# Side-chain replacements in a minibinder against a Spo0E family protein

The binder covered a mostly helical surface on an aspartyl-phosphate phosphatase Spo0E family protein from Flavobacteriales. Leucine, isoleucine and valine side chains lay there among several acidic residues and a lysine, next to the target's N-terminal loop.

Target sequence: MFIKNFCVSLIEKALEFESRSMSNMSTSDRVSASREAKELILSLNDVYKENKDPEIMDLMKLLTAKKKKIEKRLKGSSTV

The binder was a 70-residue miniprotein that met this surface with two helices.

Starting binder sequence: MKKISKKEYEEAKKRALILIKIISKYARQLAEALEKGEGNPEEIIRELRRLSKHLARNLKKFERIRKRYQ

Predicted starting complex, target first:
Amino acid sequence: MFIKNFCVSLIEKALEFESRSMSNMSTSDRVSASREAKELILSLNDVYKENKDPEIMDLMKLLTAKKKKIEKRLKGSSTV
Amino acid sequence: MKKISKKEYEEAKKRALILIKIISKYARQLAEALEKGEGNPEEIIRELRRLSKHLARNLKKFERIRKRYQ
């Protein structure tokens, strides 16, 4: 089964996001980035459900790890 | 310049591997389309060109990271 064109655009966006530097991100930037990561992961999951491509799952795992790093800095800066 | 951690090295390697595997699947589809005279090889070529640019950048980065990680 051939992967649709929007899937390649999605893969490009996901790879670009994963390679992005987290340096000098404001709290607002981190909230936006966390939402962007969530949207990418959900979109990748829709592709994965259709073709069960293990490379899509691996990409989802990379984005999840990045999302967790972004979220840790939000929590880590607010220690009680 | 920041020191390269094992985690950064492994992430760069995994990103490159994911791209290589995706490109391999598209390349196989292109070969089949050309051999059978079926499908849309022009679309597959266009997608491969896009992915190949990302791979070239990621491989260049990975080589630099690999040298510094040693």
């Amino acid at each position: 089964m051939f992967i649709k064109n929007f899937c390649v655009s999605l893969i490009e966006k996901a790879l670009e996001f994963e390679s992005r530097s987290m340096s000098n991100m404001s709290t607002s930037d981190r909230v936006s980035a966390s939402r962007e990561a969530k949207e990418l992961i959900l979109s990748l999951n829709d592709v994965y459900k259709e073709n069960k491509d293990p490379e899509i799952m691996d990409l989802m795992k990379l984005l999840t790890a990045k999302k967790k790093k972004i979220e840790k800095r939000l929590k880590g800066s607010s220690t009680v | 310049m920041k020191k390269i951690s094992k985690k950064e090295y492994e992430e760069a390697k995994k990103r490159a591997l994911i791209l290589i595997k995706i490109i391999s699947k598209y390349a196989r589809q292109l070969a089949e389309a050309l051999e059978k005279g079926e499908g849309n090889p022009e679309e597959i070529i266009r997608e491969l060109r896009r992915l190949s640019k990302h791979l070239a950048r990621n491989l260049k980065k990975f080589e630099r990271i690999r040298k510094r990680y040693q």

All structures and binding effects described here were computed, and none was measured. Each mutant was compared with the parent sequence, meaning the best design up to that point, and every replacement was made in the binder.

## 1. L19I and K25Y

With L19I and K25Y in helix 1, the mutant was predicted to bind far worse. Binder Leu19 had rested against target Leu15, and binder Lys25 had formed salt bridges with target Asp53 and Glu55. The mutant could not be placed reliably on the target, so neither replacement could be singled out. The starting design remained the parent sequence.

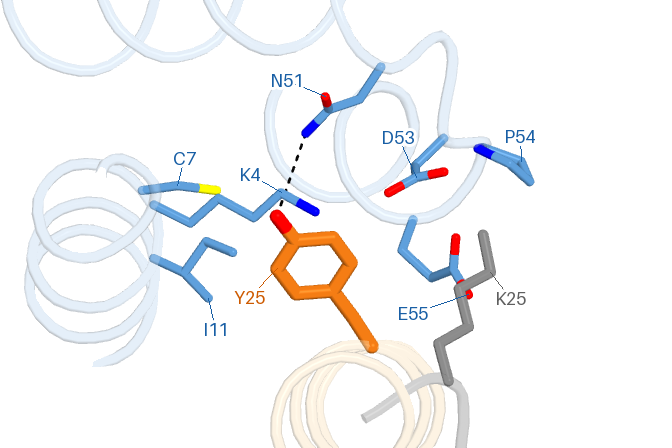
K25Y near target Asp53, Pro54 and Glu55, with the old side chain in gray, the new one in orange and target residues in blue. Here and below, any dashes link polar atoms that lie close in one sampled model; the description keeps to bonds found in a majority of the models.

## 2. I22M and H54N

I22M in helix 1 and H54N in helix 2 left predicted binding about the same. Methionine kept the isoleucine's contacts with target Ile11 and Glu55 and reached Ile56, while asparagine lay against target Glu12 as histidine had. Binder Ile18 lost touch with target Leu62. Neither replacement was kept.

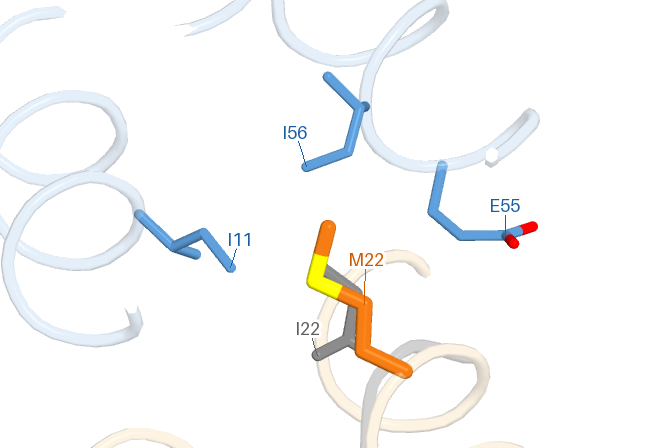
I22M beside target Ile11, Glu55 and Ile56.

## 3. K7E and Y26L

The helix 1 mutant carrying K7E and Y26L was predicted to bind better. Binder Lys7 had held a positive charge near target Lys69, and glutamate turned that likely repulsion into a salt bridge. Leucine gave up the tyrosine's packing against target Ile3 and Val8, while binder Ile18 gained contact with target Leu59. Either replacement could have helped, and both entered the parent sequence.

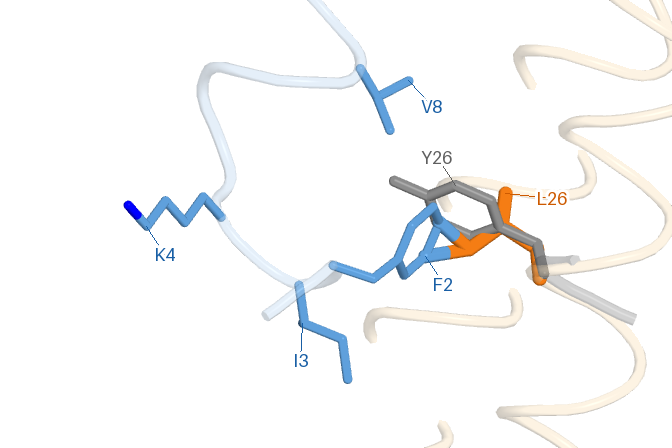
Y26L near target Phe2, Ile3, Lys4 and Val8.

## 4. K25E and E43L

Predicted binding was essentially unchanged by K25E in helix 1 and E43L in helix 2. The lysine's salt bridges to target Asp53 and Glu55 disappeared, as did binder Glu43's glancing contact with target Asn5, and neither new side chain engaged the target steadily. Those bridges were perhaps worth little, as is common for ion pairs exposed to water. The parent sequence was retained.

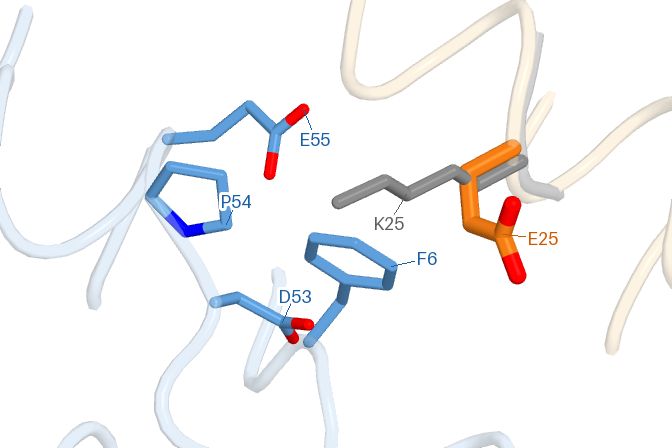
K25E near target Phe6, Asp53 and Glu55.

## 5. E11H

E11H alone gave a mutant predicted to bind better. In helix 1, binder Glu11 had paired with target Lys69 but also sat near the like charge of target Glu18. Histidine hydrogen-bonded to Glu18 instead, and this relief of repulsion probably outweighed the lost pairing. Binder Lys14 also gained a salt bridge to target Asp58, and binder Arg15 a hydrogen bond to the backbone of target Leu15. E11H was carried forward.

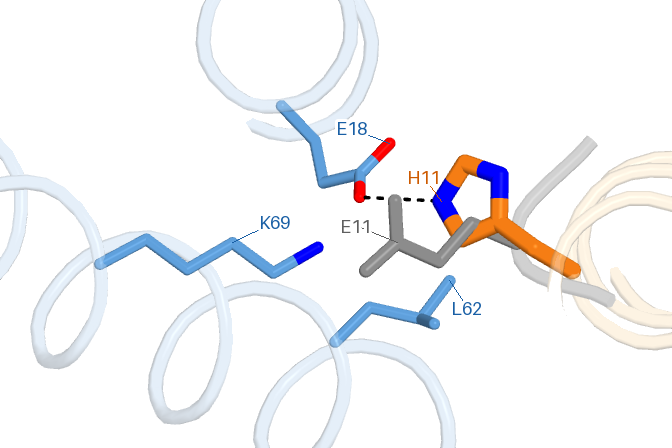
E11H among target Glu18, Leu62 and Lys69.

## 6. H11F and R15A

The helix 1 pair H11F and R15A was predicted to bind worse. Phenylalanine lay against target Leu62, Ala65, Lys66 and Lys69 but could not hydrogen-bond to target Glu18. Alanine touched Glu18, without the arginine's salt bridge to it or hydrogen bond to the target backbone. The added packing apparently did not repay the lost polar contacts, and the pair was dropped.

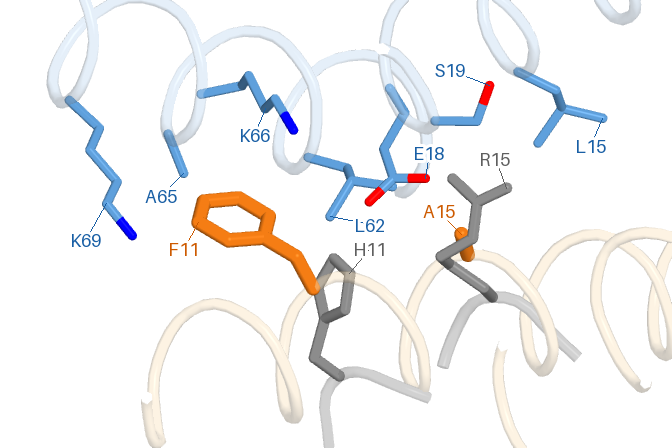
H11F and R15A with target Leu15, Glu18, Leu62 and Lys69.

## 7. E47F and K61I

When helix 2 received E47F and K61I, the binder was predicted to bind far worse. Binder Glu47 had touched target Val8, whereas phenylalanine also covered Ile3, Lys4 and Asn5. Binder position 61 made no lasting contact in either form. The binder shifted on the target, and its Lys14 parted from target Asp58. The rigid ring may have forced this movement, although an indirect effect of K61I was also possible. Both were discarded.

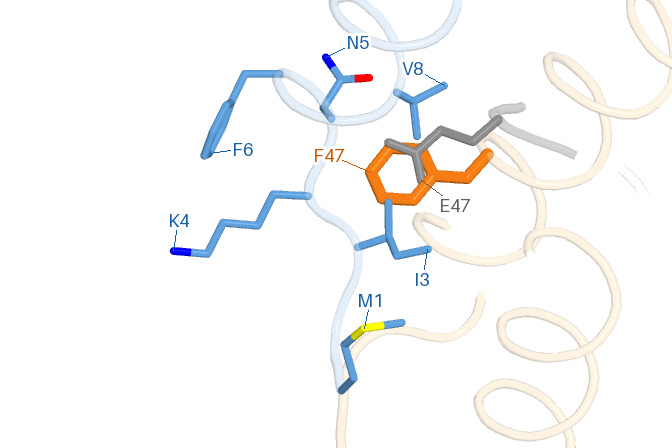
E47F beside target Ile3, Lys4, Asn5 and Val8.

## 8. L26W

The L26W mutant was predicted to bind worse. In the parent sequence, this helix 1 leucine lay against target Phe6. Tryptophan met target Lys4 and Val8 instead, and binder Ile22 and Lys25 also lost contact with Phe6. The large ring probably disturbed the fit around the target's N-terminus, and leucine stayed.

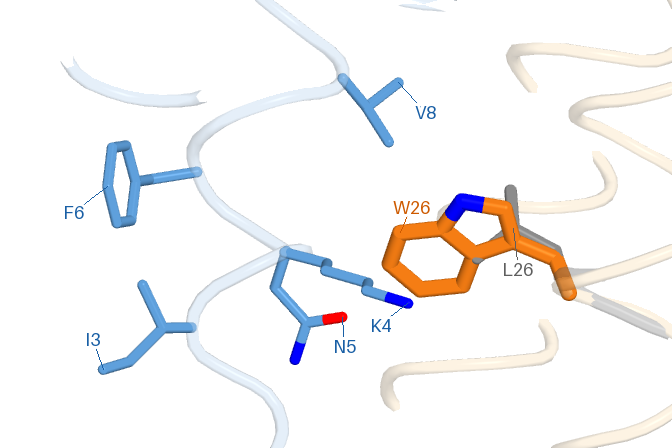
L26W with target Lys4, Phe6 and Val8.

## 9. R15H and R50Y

Far worse binding was predicted for R15H in helix 1 with R50Y in helix 2. Binder Arg15 had formed a salt bridge with target Glu18, and binder Arg50 with target Glu12. Histidine merely rested on target Leu15, and tyrosine on Glu12. Removing positive charge opposite these acids was a plausible cause, but the share of each replacement was unknown. Neither was adopted.

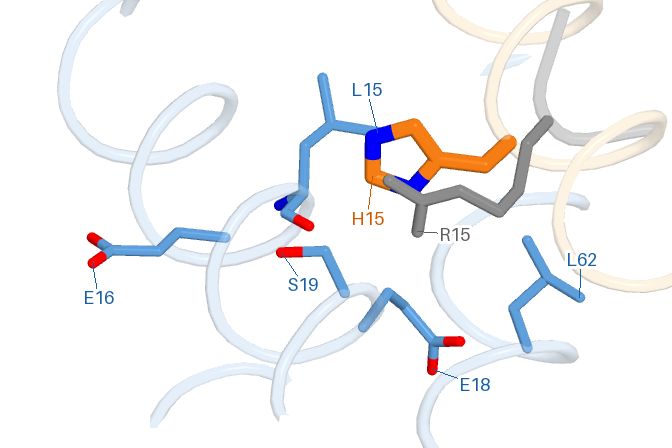
R15H near target Leu15, Glu18 and Ser19.

## 10. L19F

With L19F as its only replacement, the mutant was predicted to bind far worse. Both side chains reached from helix 1 to target Leu15, so the contacts did not explain the loss. An aromatic ring may simply have fitted less well there. The parent sequence kept leucine.

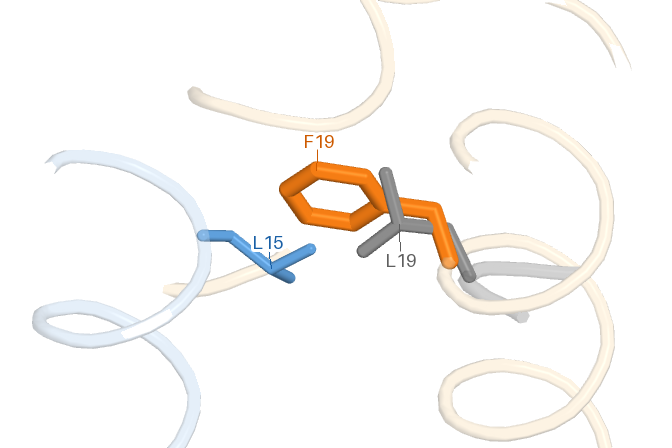
L19F beside target Leu15.

## 11. R15H and L51H

Combining R15H with L51H produced a mutant predicted to bind far worse. Binder Arg15 had held target Glu18 and the backbone of target Leu15, while binder Leu51 in helix 2 had covered target Val8. No dependable arrangement of the complex emerged. A lost charge pair or a polar ring at a hydrophobic contact could have been responsible, and both replacements were set aside.

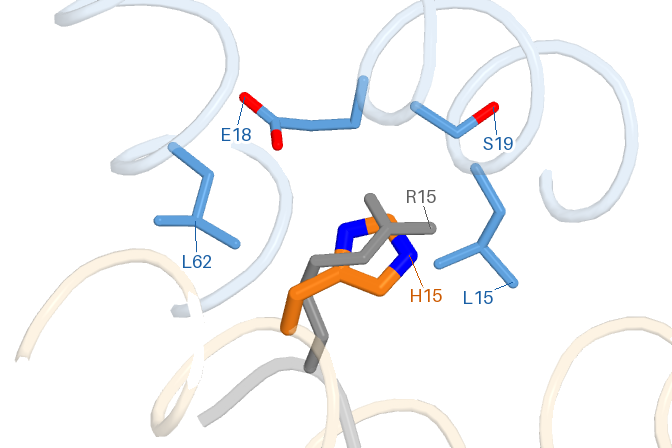
R15H with target Leu15, Glu18, Ser19 and Leu62.

## 12. H11N and R50D

The mutant with H11N and R50D was predicted to bind about as well as the parent sequence. Asparagine preserved the histidine's hydrogen bond to target Glu18. Aspartate lost the arginine's salt bridge to target Glu12 and only grazed that residue and Val8. The contacts did not make clear why this charge reversal was tolerated, though the short side chain may have limited repulsion. The parent sequence stood.

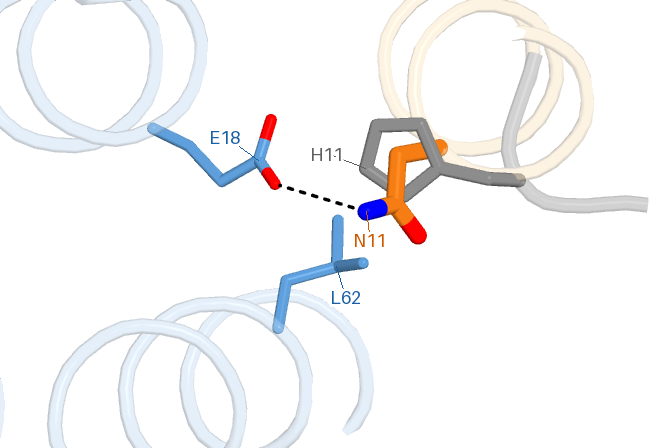
H11N near target Glu18 and Leu62.

## 13. I4A and E47M

Better binding was predicted for I4A together with E47M. Binder position 4, in a loop, had no stable target contact before or after. In helix 2, methionine extended the glutamate's contact with target Val8 to Ile3, Lys4 and Asn5, and binder Arg50 gained hydrogen bonds to target Asn5 and Ser9. Flexible methionine may have suited this patch where phenylalanine had not, although its effect was not separated from that of I4A. Both joined the parent sequence.

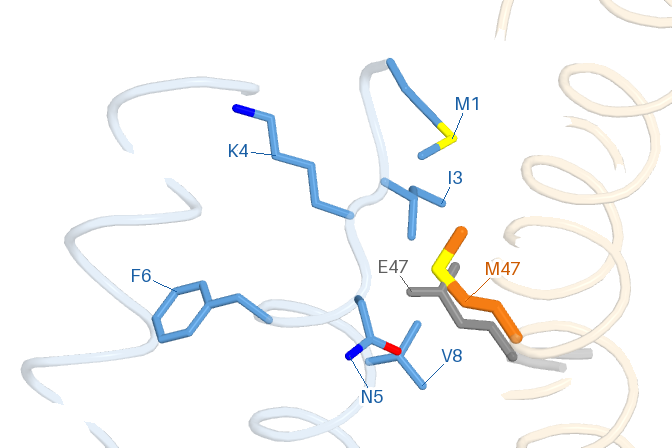
E47M beside target Ile3, Lys4, Asn5 and Val8.

## 14. I44A and R50E

I44A and R50E, both in helix 2, yielded a mutant predicted to bind far worse. Glutamate lost the arginine's hydrogen bonds to target Asn5 and Ser9, and set a like charge by target Glu12 in place of a salt bridge. Being longer than aspartate, it may have felt more repulsion. Binder position 44 had no steady partner on the target, though alanine could have loosened the binder's own packing. The pair was rejected.

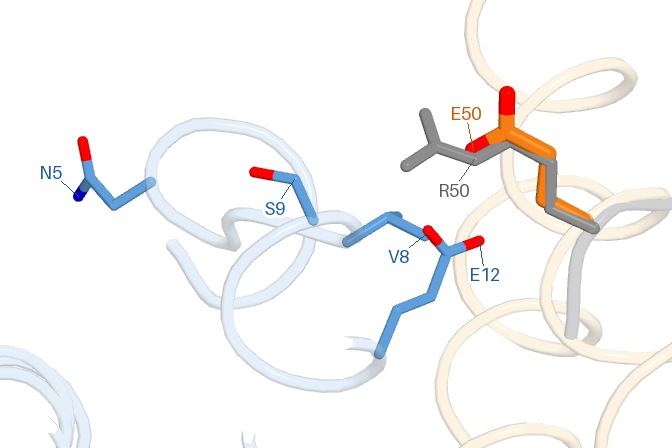
R50E with target Asn5, Val8, Ser9 and Glu12.

## 15. E7D and R15F

After E7D and R15F in helix 1, the binder was predicted to bind far worse. The shorter aspartate scarcely reached target Lys69, with which glutamate had paired. Phenylalanine contacted target Leu15, Glu18 and Leu62 but could supply neither the arginine's salt bridge nor its backbone hydrogen bond. Packing again seemed a poor substitute for polar contacts in this region, and neither replacement was kept.

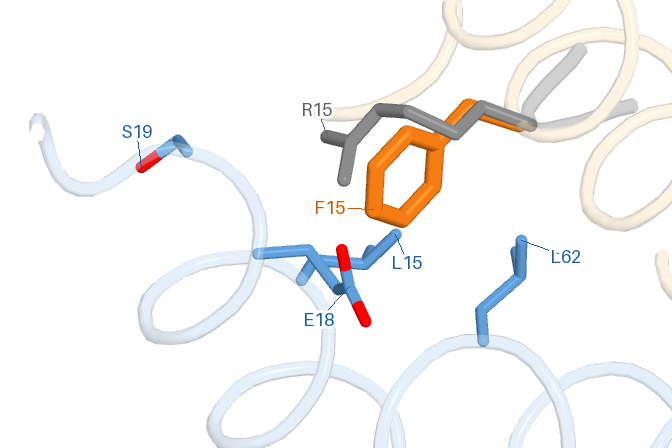
R15F among target Leu15, Glu18 and Leu62.

## 16. L26Y

L26Y, which restored the starting residue, was predicted to make binding far worse. Leucine now lay against target Ile3, whereas tyrosine met target Val8. Binder Gln29 lost its hydrogen bond to the backbone of target Ile3, and binder Met47 and Arg50 lost contacts with target Asn5. As with tryptophan, a ring appeared to unsettle neighbouring contacts, suggesting that Y26L had contributed to the gain in mutant 3. Leucine remained.

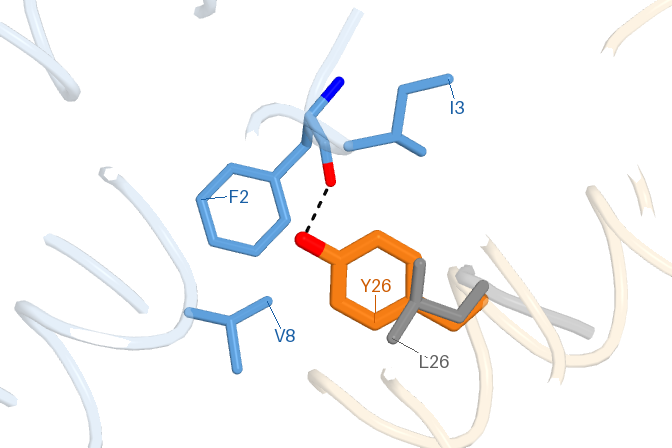
L26Y near target Phe2, Ile3 and Val8.

## 17. Q29I and R50Q

The mutant bearing Q29I in helix 1 and R50Q in helix 2 was predicted to bind far worse. Isoleucine only brushed target Met1 and Ile3, losing the hydrogen bond to the Ile3 backbone. Binder Gln50 still touched target Glu12 but lacked the arginine's salt bridge and hydrogen bonds, and binder His54 lost its own hydrogen bond to Glu12. Losses at either site could have mattered. The parent sequence was unchanged.

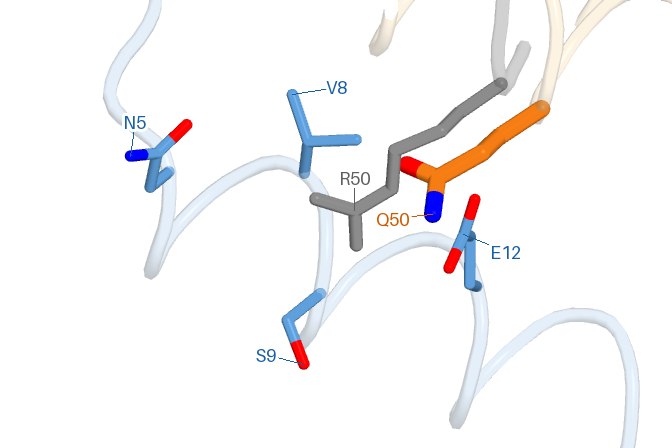
R50Q with target Asn5, Ser9 and Glu12.

## 18. K14Y and L19R

For K14Y and L19R in helix 1, the prediction was far worse binding. Tyrosine kept the lysine's contact with target Leu62 but not its salt bridge to target Asp58. Arginine stayed against target Leu15 and added a salt bridge to Glu18 and a hydrogen bond to Ser19. However, the binder shifted, and its His11 and Arg15 lost their hydrogen bonds to the target. The new contacts may have displaced existing ones, and the mutant was discarded.

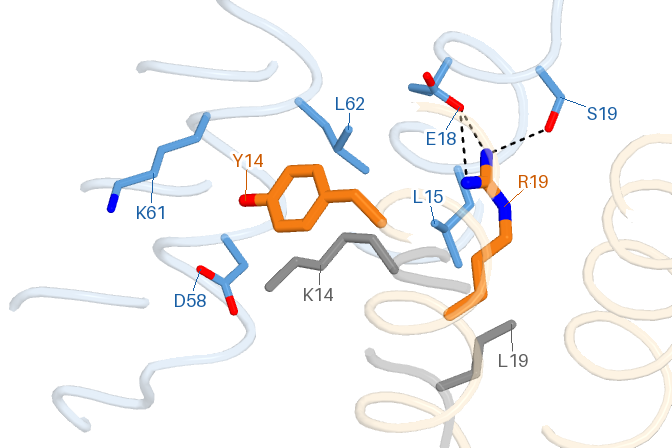
K14Y and L19R with target Leu15, Glu18, Ser19, Asp58 and Leu62.

## The resulting design

Mutant 13 was the best overall. It carried I4A, K7E, E11H, Y26L and E47M, and was predicted to bind far better than the starting design, with a confidently modelled interface.

Final binder sequence: MKKASKEEYEHAKKRALILIKIISKLARQLAEALEKGEGNPEEIIRMLRRLSKHLARNLKKFERIRKRYQ

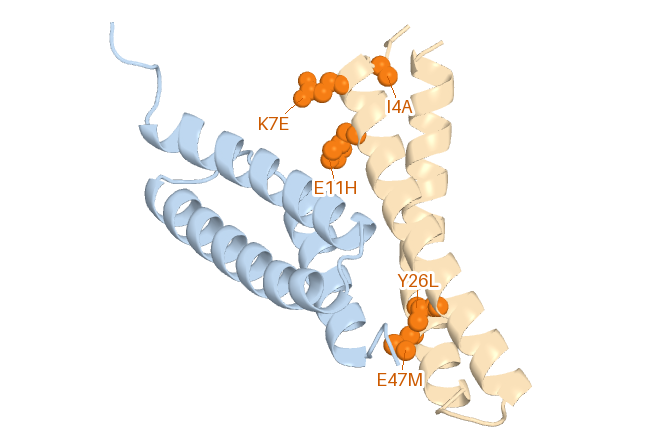
The final complex, with the target in pale blue, the binder in pale orange and the side chains that differ from the start as orange spheres.

## What this target wants from a binder

Along the early part of helix 1, the predictions favored polar side chains matched to the target's charges. Binder Glu7 faced target Lys69, binder Lys14 faced target Asp58, and target Glu18 was met by binder Arg15 and a hydrogen-bonding histidine or asparagine at position 11. Every mutant lacking Arg15 was predicted to bind worse, although each carried a second replacement.

At the hydrophobic contacts, the predictions favored non-aromatic side chains: binder Leu19 on target Leu15, binder Leu26 on target Ile3, and binder Met47 across target Ile3 to Asn5 and Val8. Single replacements supported the two leucines most directly. Binder Ile18, Ile22 and Leu51 completed the packing. Nearby, binder Gln29 hydrogen-bonded to the target backbone, and binder Arg50 engaged target Asn5, Ser9 and Glu12, although aspartate had been tolerated there in an earlier pairing. The salt bridges of binder Lys25 appeared dispensable.

The predictions argued against aromatic rings at binder positions 19 and 26, and possibly 47, and against like charges close to target Glu12, Glu18 or Lys69. They also disfavored extra packing gained at the expense of the polar contacts around target Glu18.